# Designing a minibinder against a MarR family regulator

The target is a MarR family transcriptional regulator from Actinomycetes, possibly a single domain of it. Its binding site is mostly helical and mixes hydrophobic patches with polar and charged residues, including several arginines.

Target sequence: MYMSDDNKPIGWWLKELDRLIEASLDSVLATEGLSRRQWQALNAASEEQPIAVALAPFLAGDPAELAAVTDPLAGRGWLDGEQLTPAGRAALDRLTERMTAQRRRLTAGIDATEYAMAVDVLRRMAVNARS

Starting minibinder, 91 residues long: MSLEKELKIVEEFFEELLEAGEFTEKQKAYIKLYEEAAKEVVKLEAKQGIFSLDESQFFIFQFFYKLGKKLGYSDKEIVEAFLEVEKILSQ

Co-folded model of the target and the binder:
């Protein structure tokens, strides 16, 4: 005779948490119809980093993928070539504020000491797993 | 206090990596640059909340690029160096 067990192992929680953090970010971006790569392009432009360079590690080197990211941002008036416009800056700041608020909800009721302990425990497990 | 602990965790990870591996001096320089970029992301997370792995990688590259340009690396060298460290870390 067995009771139902809905406990999850640590590996399940690690994967689920990362998925939920990504989904939270994507939900903020979806309110403006933006992809994650488009948001990354705005961040790169805000730092005056060439967008092609900023995305190079993460794109498969496809020029059509880059244009699919940047053309809609230019169409909105948020990019002028490689430069973030005032409207683009305002959009980036708005998105960043909303993302920050969403991310901070993740640790609501969890103080900095608890968070630091959790990270240290995960790090120590990783060390053990490599040895 | 917890930010300081988080930064120390990053430093210890990369110290252990450098001690355990056999890297060229060039590879060590890239790894140390990556460590400095990772520490900047920890500081950014303190301001903006916890990033996913994908977000962390993006912001690590942003700081890695900025630091690499200050050291005189070309755009091509910076991308190649970042990808080399990513490959090292995936092993």
């Amino acid at each position: 005779m067995y009771m139902s067990d809905d406990n999850k192992p640590i590996g399940w929680w690690l994967k689920e948490l990362d998925r939920l953090i990504e989904a939270s970010l994507d939900s903020v971006l979806a309110t403006e119809g933006l992809s994650r790569r488009q948001w990354q392009a705005l961040n790169a432009a805000s730092e005056e980093q060439p967008i092609a360079v900023a995305l190079a590690p993460f794109l498969a080197g496809d020029p059509a993928e880059l244009a699919a990211v940047t053309d809609p941002l230019a169409g909105r008036g948020w990019l002028d070539g490689e430069q973030l416009t005032p409207a683009g800056r305002a959009a980036l700041d708005r998105l960043t504020e909303r993302m920050t608020a969403q991310r901070r909800r993740l640790t609501a009721g969890i103080d900095a000491t608890e968070y630091a302990m959790a990270v240290d425990v995960l790090r120590r497990m990783a060390v053990n797993a490599r040895s | 206090m917890s930010l300081e602990k988080e930064l120390k965790i990053v430093e210890e990870f990369f110290e252990e990596l450098l001690e355990a591996g056999e890297f060229t001096e060039k590879q060590k320089a890239y790894i140390k640059l990556y460590e400095e970029a990772a520490k900047e992301v920890v500081k950014l997370e303190a301001k903006q909340g916890i990033f996913s792995l994908d977000e962390s990688q993006f912001f690590i590259f942003q700081f890695f690029y900025k630091l690499g340009k200050k050291l005189g690396y070309s755009d091509k060298e910076i991308v190649e160096a970042f990808l080399e460290v990513e490959k090292i870390l995936s092993q």

At the start, binder helix 3 makes much of the interface, helped by the preceding loop and the other helices. All structures and outcomes here come from computation, not measurement. Each round makes one mutation in the best design so far, the incumbent, and compares the two.

1. Is predicted binding worse or better with E6L? Better. In binder helix 1, E6 only grazes target Y115, whereas leucine packs against target Y115, A116 and V119. Binder K5 and I9 also gain contacts there, though some are lost elsewhere. This hydrophobic patch probably suits a nonpolar side chain better than a carboxylate. E6L is carried forward.

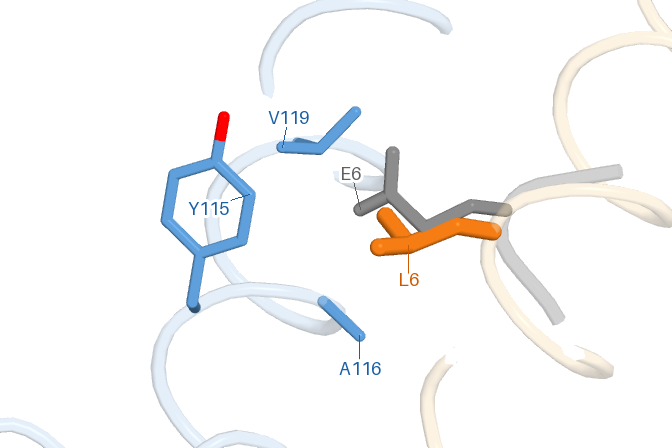
E6L, with the old side chain in gray, the new one in orange, and target Y115, A116 and V119 in blue. The close-ups each come from a single predicted structure, whose polar contacts are dashed; only those that persist from model to model count as bonds in the text.

2. What is the computed verdict on V42A? Neutral. Neither valine nor alanine at this helix 2 position makes lasting contact with the target, which may be why trimming it matters little. The incumbent keeps V42.

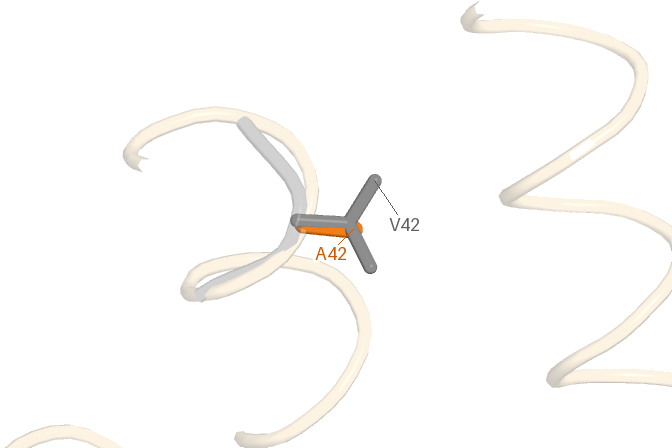
V42A, with no target residue near enough to be drawn.

3. Would you tag the prediction for Q57K as better, worse or a tie? Better. In helix 3, glutamine merely brushes target F58. Lysine packs against that ring and hydrogen-bonds to the backbone of target P57. The closer packing plausibly helps, since lysine has a long hydrocarbon stem to lay against an aromatic surface. Q57K joins the incumbent.

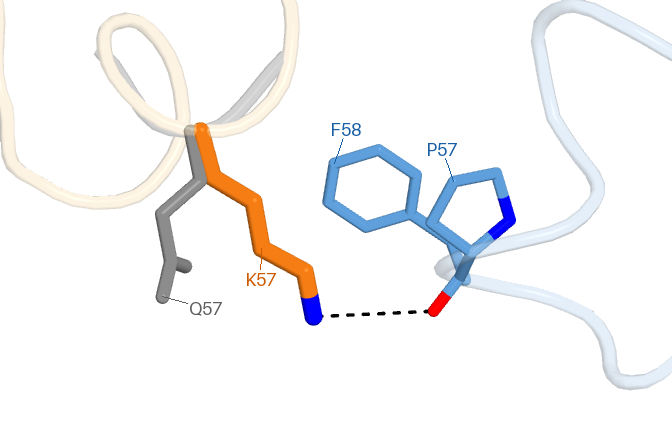
Q57K beside target P57 and F58.

4. Does I50V make predicted binding worse or better? Neither; it is about unchanged. In the loop before helix 3, valine reaches target L106 and Y115 just as isoleucine does, so the extra carbon seems dispensable. The incumbent keeps I50.

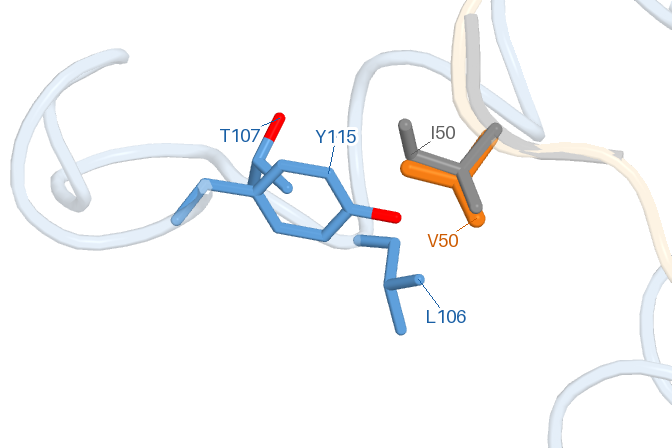
I50V with target L106, T107 and Y115.

5. What verdict is predicted for Q62T? Neutral. Binder Q62, in helix 3, hydrogen-bonds to target Q49, while the shorter threonine hardly reaches target E47 and Q49. Either that bond is worth little, or new packing between binder F59 and target N43 compensates. The mutation is set aside.

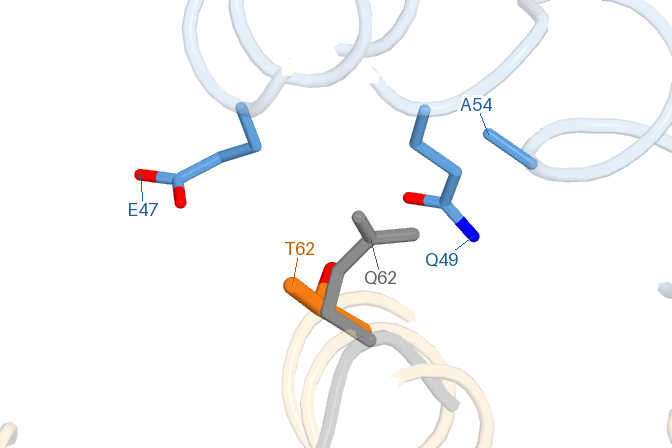
Q62T near target E47, Q49 and A54.

6. Is the F61M variant computed to be better, worse or tied? Better. The phenylalanine in helix 3 rests on target V53, A54 and P57, and methionine retains V53 and P57. Next door, binder Q62 moves its hydrogen bond from target Q49 to N43 and gains contact with target E47. A flexible side chain may let the helix settle more comfortably than a rigid ring does. F61M is carried forward.

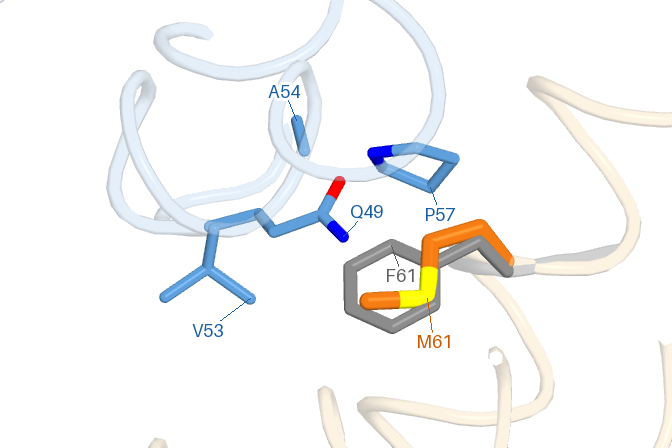
F61M among target Q49, V53, A54 and P57.

7. Is binding expected to be worse or better with I50L? Neither. Leucine keeps this loop position against target T107 and Y115 and trades target L106 for I21, apparently an even hydrophobic exchange. Added contacts from binder S52 and L53 bring no clear benefit, and the incumbent stands.

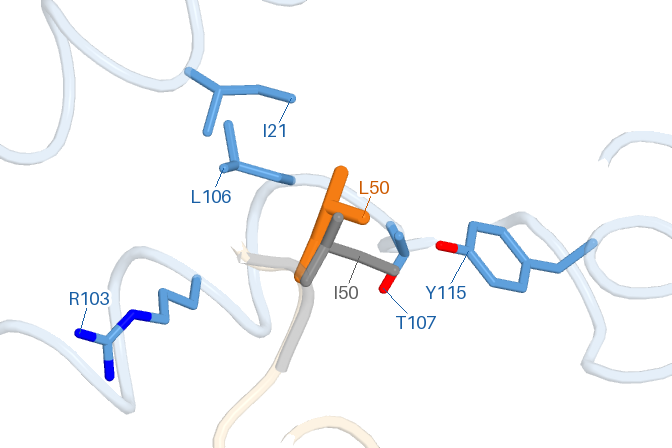
I50L with target I21, L106, T107 and Y115.

8. What is the modelled verdict on E55N? Neutral. Binder E55, in helix 3, lies against target L25 and forms a salt bridge with target R103. Asparagine gives these up and hydrogen-bonds to target Q40, which suggests that the bridge is not essential. The incumbent keeps E55.

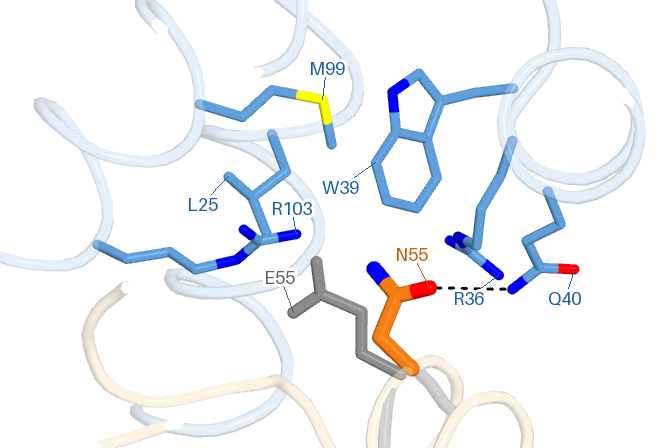
E55N with target L25, Q40 and R103.

9. Which tag fits the prediction for L89R: better, worse or tie? Tie. This helix 4 position has no stable hold on the target with either side chain. Contacts appear elsewhere, from binder F13, E16 and L17 to target R123, V127 and R130 respectively, but give no clear advantage. The mutation is dropped.

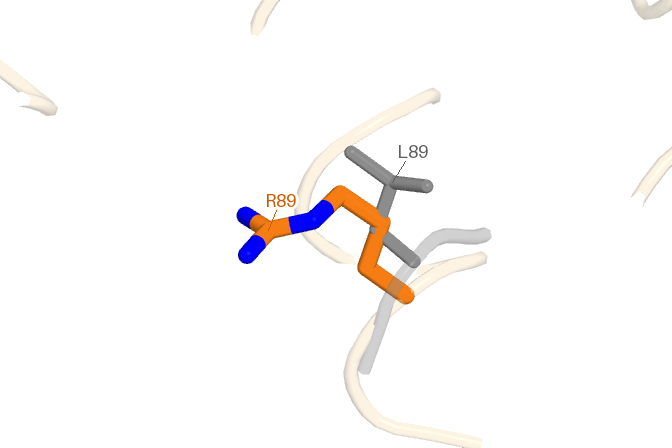
L89R, with no target residue close enough to show.

10. Is modelled binding worse or better with E55D? Neither. The shorter aspartate preserves the salt bridge to target R103 and exchanges packing on target L25 for a hydrogen bond to target Q40. Binder Q48 loses its hydrogen bond to target R103. The gains and losses seem to balance, and E55 stays.

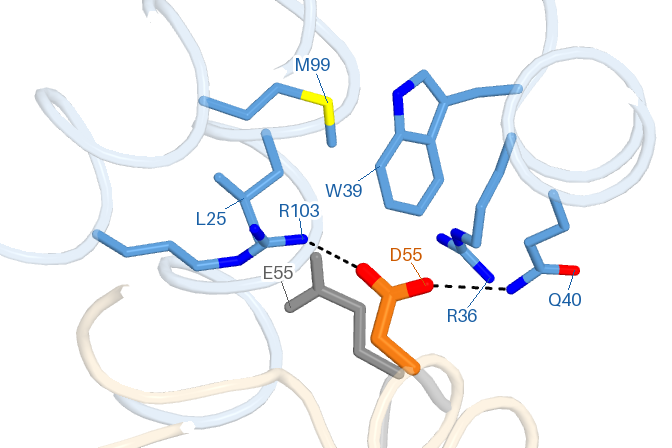
E55D near target L25, Q40 and R103.

11. What is the predicted verdict on D54E? Neutral. Binder D54, in helix 3, forms salt bridges with target R36 and R37 and a hydrogen bond with target Q40. Glutamate loses the hydrogen bond but keeps the bridges and touches target F58. Preserving the charge probably matters more than exact length. The incumbent keeps D54.

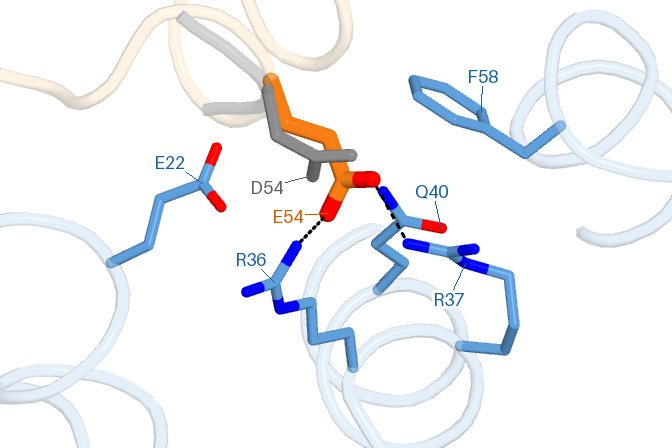
D54E with target R36, R37, Q40 and F58.

12. Would you tag K5R as a predicted gain, loss or tie? A tie. In helix 1, lysine and arginine both lean on target A116. One long, positive side chain appears to do the job of the other, and the incumbent is unchanged.

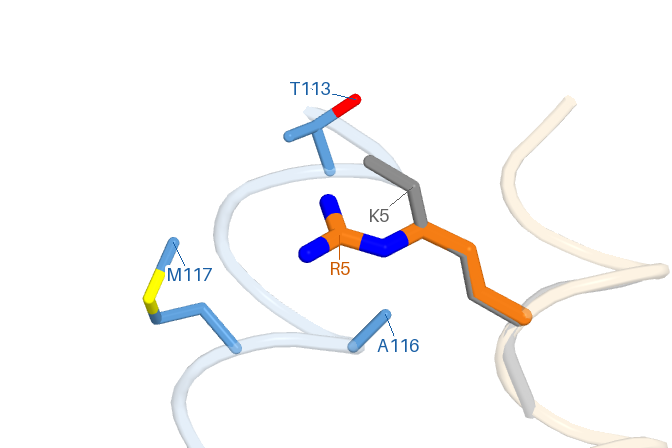
K5R beside target T113, A116 and M117.

13. Is predicted binding worse or better with D54Y? Worse. Tyrosine packs against target L25, R36, W39 and Q40 and hydrogen-bonds to target R37 and Q40, but aspartate's salt bridges are gone. Binder I50, K57 and F58 also lose some packing. The new contacts likely cannot repay the lost charge pairing, and the bulky ring may disturb the fit. D54 stays.

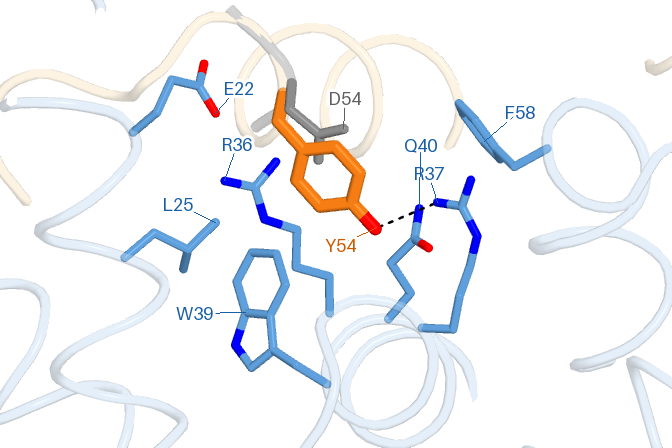
D54Y among target L25, R36, R37, W39 and Q40.

14. What is the computed verdict on I50F? Neutral. The ring keeps isoleucine's contacts with target T107 and Y115 but lets go of target L106. Taken with valine and leucine, this suggests that the loop position tolerates hydrophobic side chains of varied size. The incumbent retains I50.

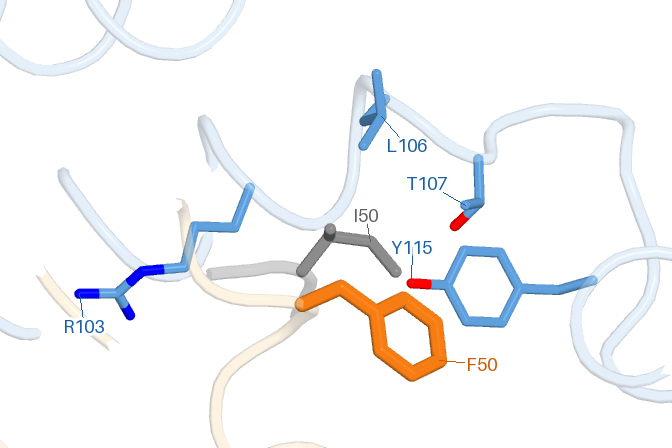
I50F with target R103, L106, T107 and Y115.

15. Is the K57L variant predicted to be better, worse or tied? Tied. In the current incumbent, lysine packs against target P57 and F58, while leucine keeps only the latter. Binder E12 and E16 also lose salt bridges to target R123. Since leucine has no charge and no side-chain hydrogen bonds, packing on target F58 looks like the useful shared feature. K57 stays.

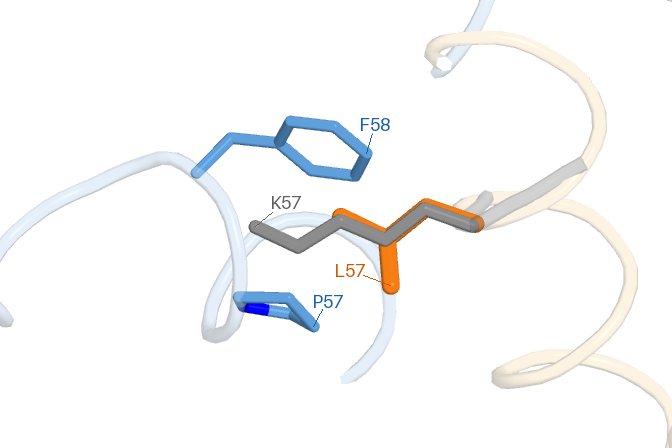
K57L beside target P57 and F58.

16. Is binding expected to be worse or better with Q62L? Worse. Glutamine hydrogen-bonds to target N43 and touches target E47 and Q49. Leucine leaves N43 and E47, packs on target A44 and Q49, and makes a backbone hydrogen bond with the latter. Threonine is tolerated earlier without a hydrogen bond, so the trouble may be a larger, wholly nonpolar side chain in polar surroundings. Q62 stays.

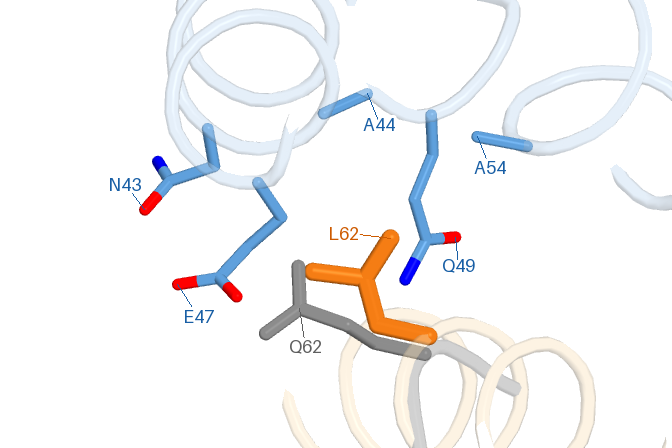
Q62L with target N43, A44, E47 and Q49.

17. What verdict is predicted for Y65M? Neutral. Tyrosine in helix 3 covers target Q49, P50 and V53, while methionine covers target Q49, V53 and A54. Similar packing seems to suffice without the ring or its hydroxyl. The incumbent keeps Y65.

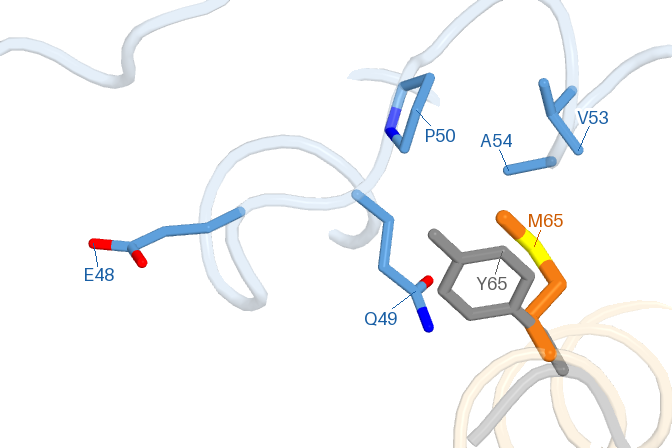
Y65M near target Q49, P50, V53 and A54.

18. Which tag fits the prediction for E55L: better, worse or tie? Tie. Leucine loses the salt bridge to target R103 and only skims target L25, W39, Q40 and R103. Binder Q48 gains a backbone hydrogen bond to that arginine. Again the acid looks dispensable, but the incumbent stands.

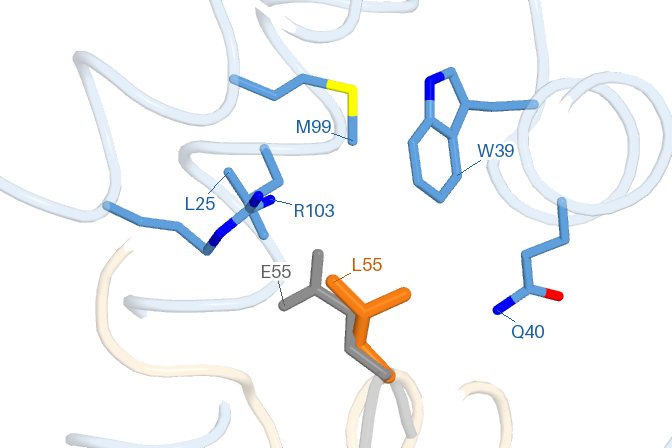
E55L with target L25, W39, Q40 and R103.

19. Is modelled binding worse or better with E55R? Worse. Arginine packs against target W39, but puts a positive charge beside target R103, where glutamate forms a salt bridge. Because the acidic and uncharged replacements are all tolerated, repulsion is a likelier cause than the missing bridge. The mutation is dropped.

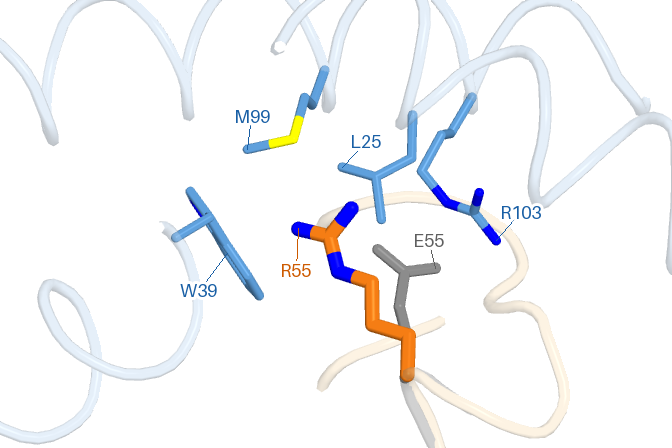
E55R near target L25, W39, M99 and R103.

The best design overall is E6L+Q57K+F61M. It is predicted to be far better than the starting design, and its interface is modelled with confidence.

Final sequence: MSLEKLLKIVEEFFEELLEAGEFTEKQKAYIKLYEEAAKEVVKLEAKQGIFSLDESKFFIMQFFYKLGKKLGYSDKEIVEAFLEVEKILSQ

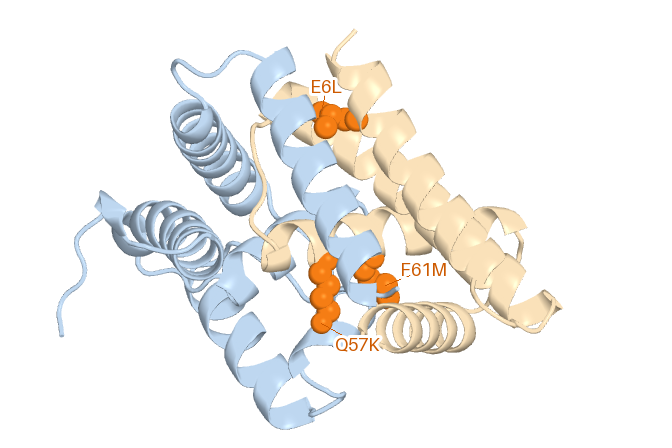
The final complex, with the target in pale blue, the binder in pale orange and the side chains of E6L+Q57K+F61M as orange spheres.

What does this target want from a binder? The predictions favor hydrophobic packing, with leucine at binder position 6 against target Y115, A116 and V119, lysine or leucine at 57 against target F58, and methionine over phenylalanine at 61 against target V53 and P57. Binder position 50 accepts isoleucine, valine, leucine or phenylalanine, and 65 accepts tyrosine or methionine. Binder F58, F59, V79, F82 and L83 add further packing, though no round tests them.

At the polar parts of the site, the predictions favor an acid at binder position 54, facing target R36 and R37, and a polar residue such as glutamine or threonine at binder position 62. Binder position 55 can be acidic or uncharged. They disfavor tyrosine at 54, leucine at 62, and arginine at 55, where it meets the like charge of target R103.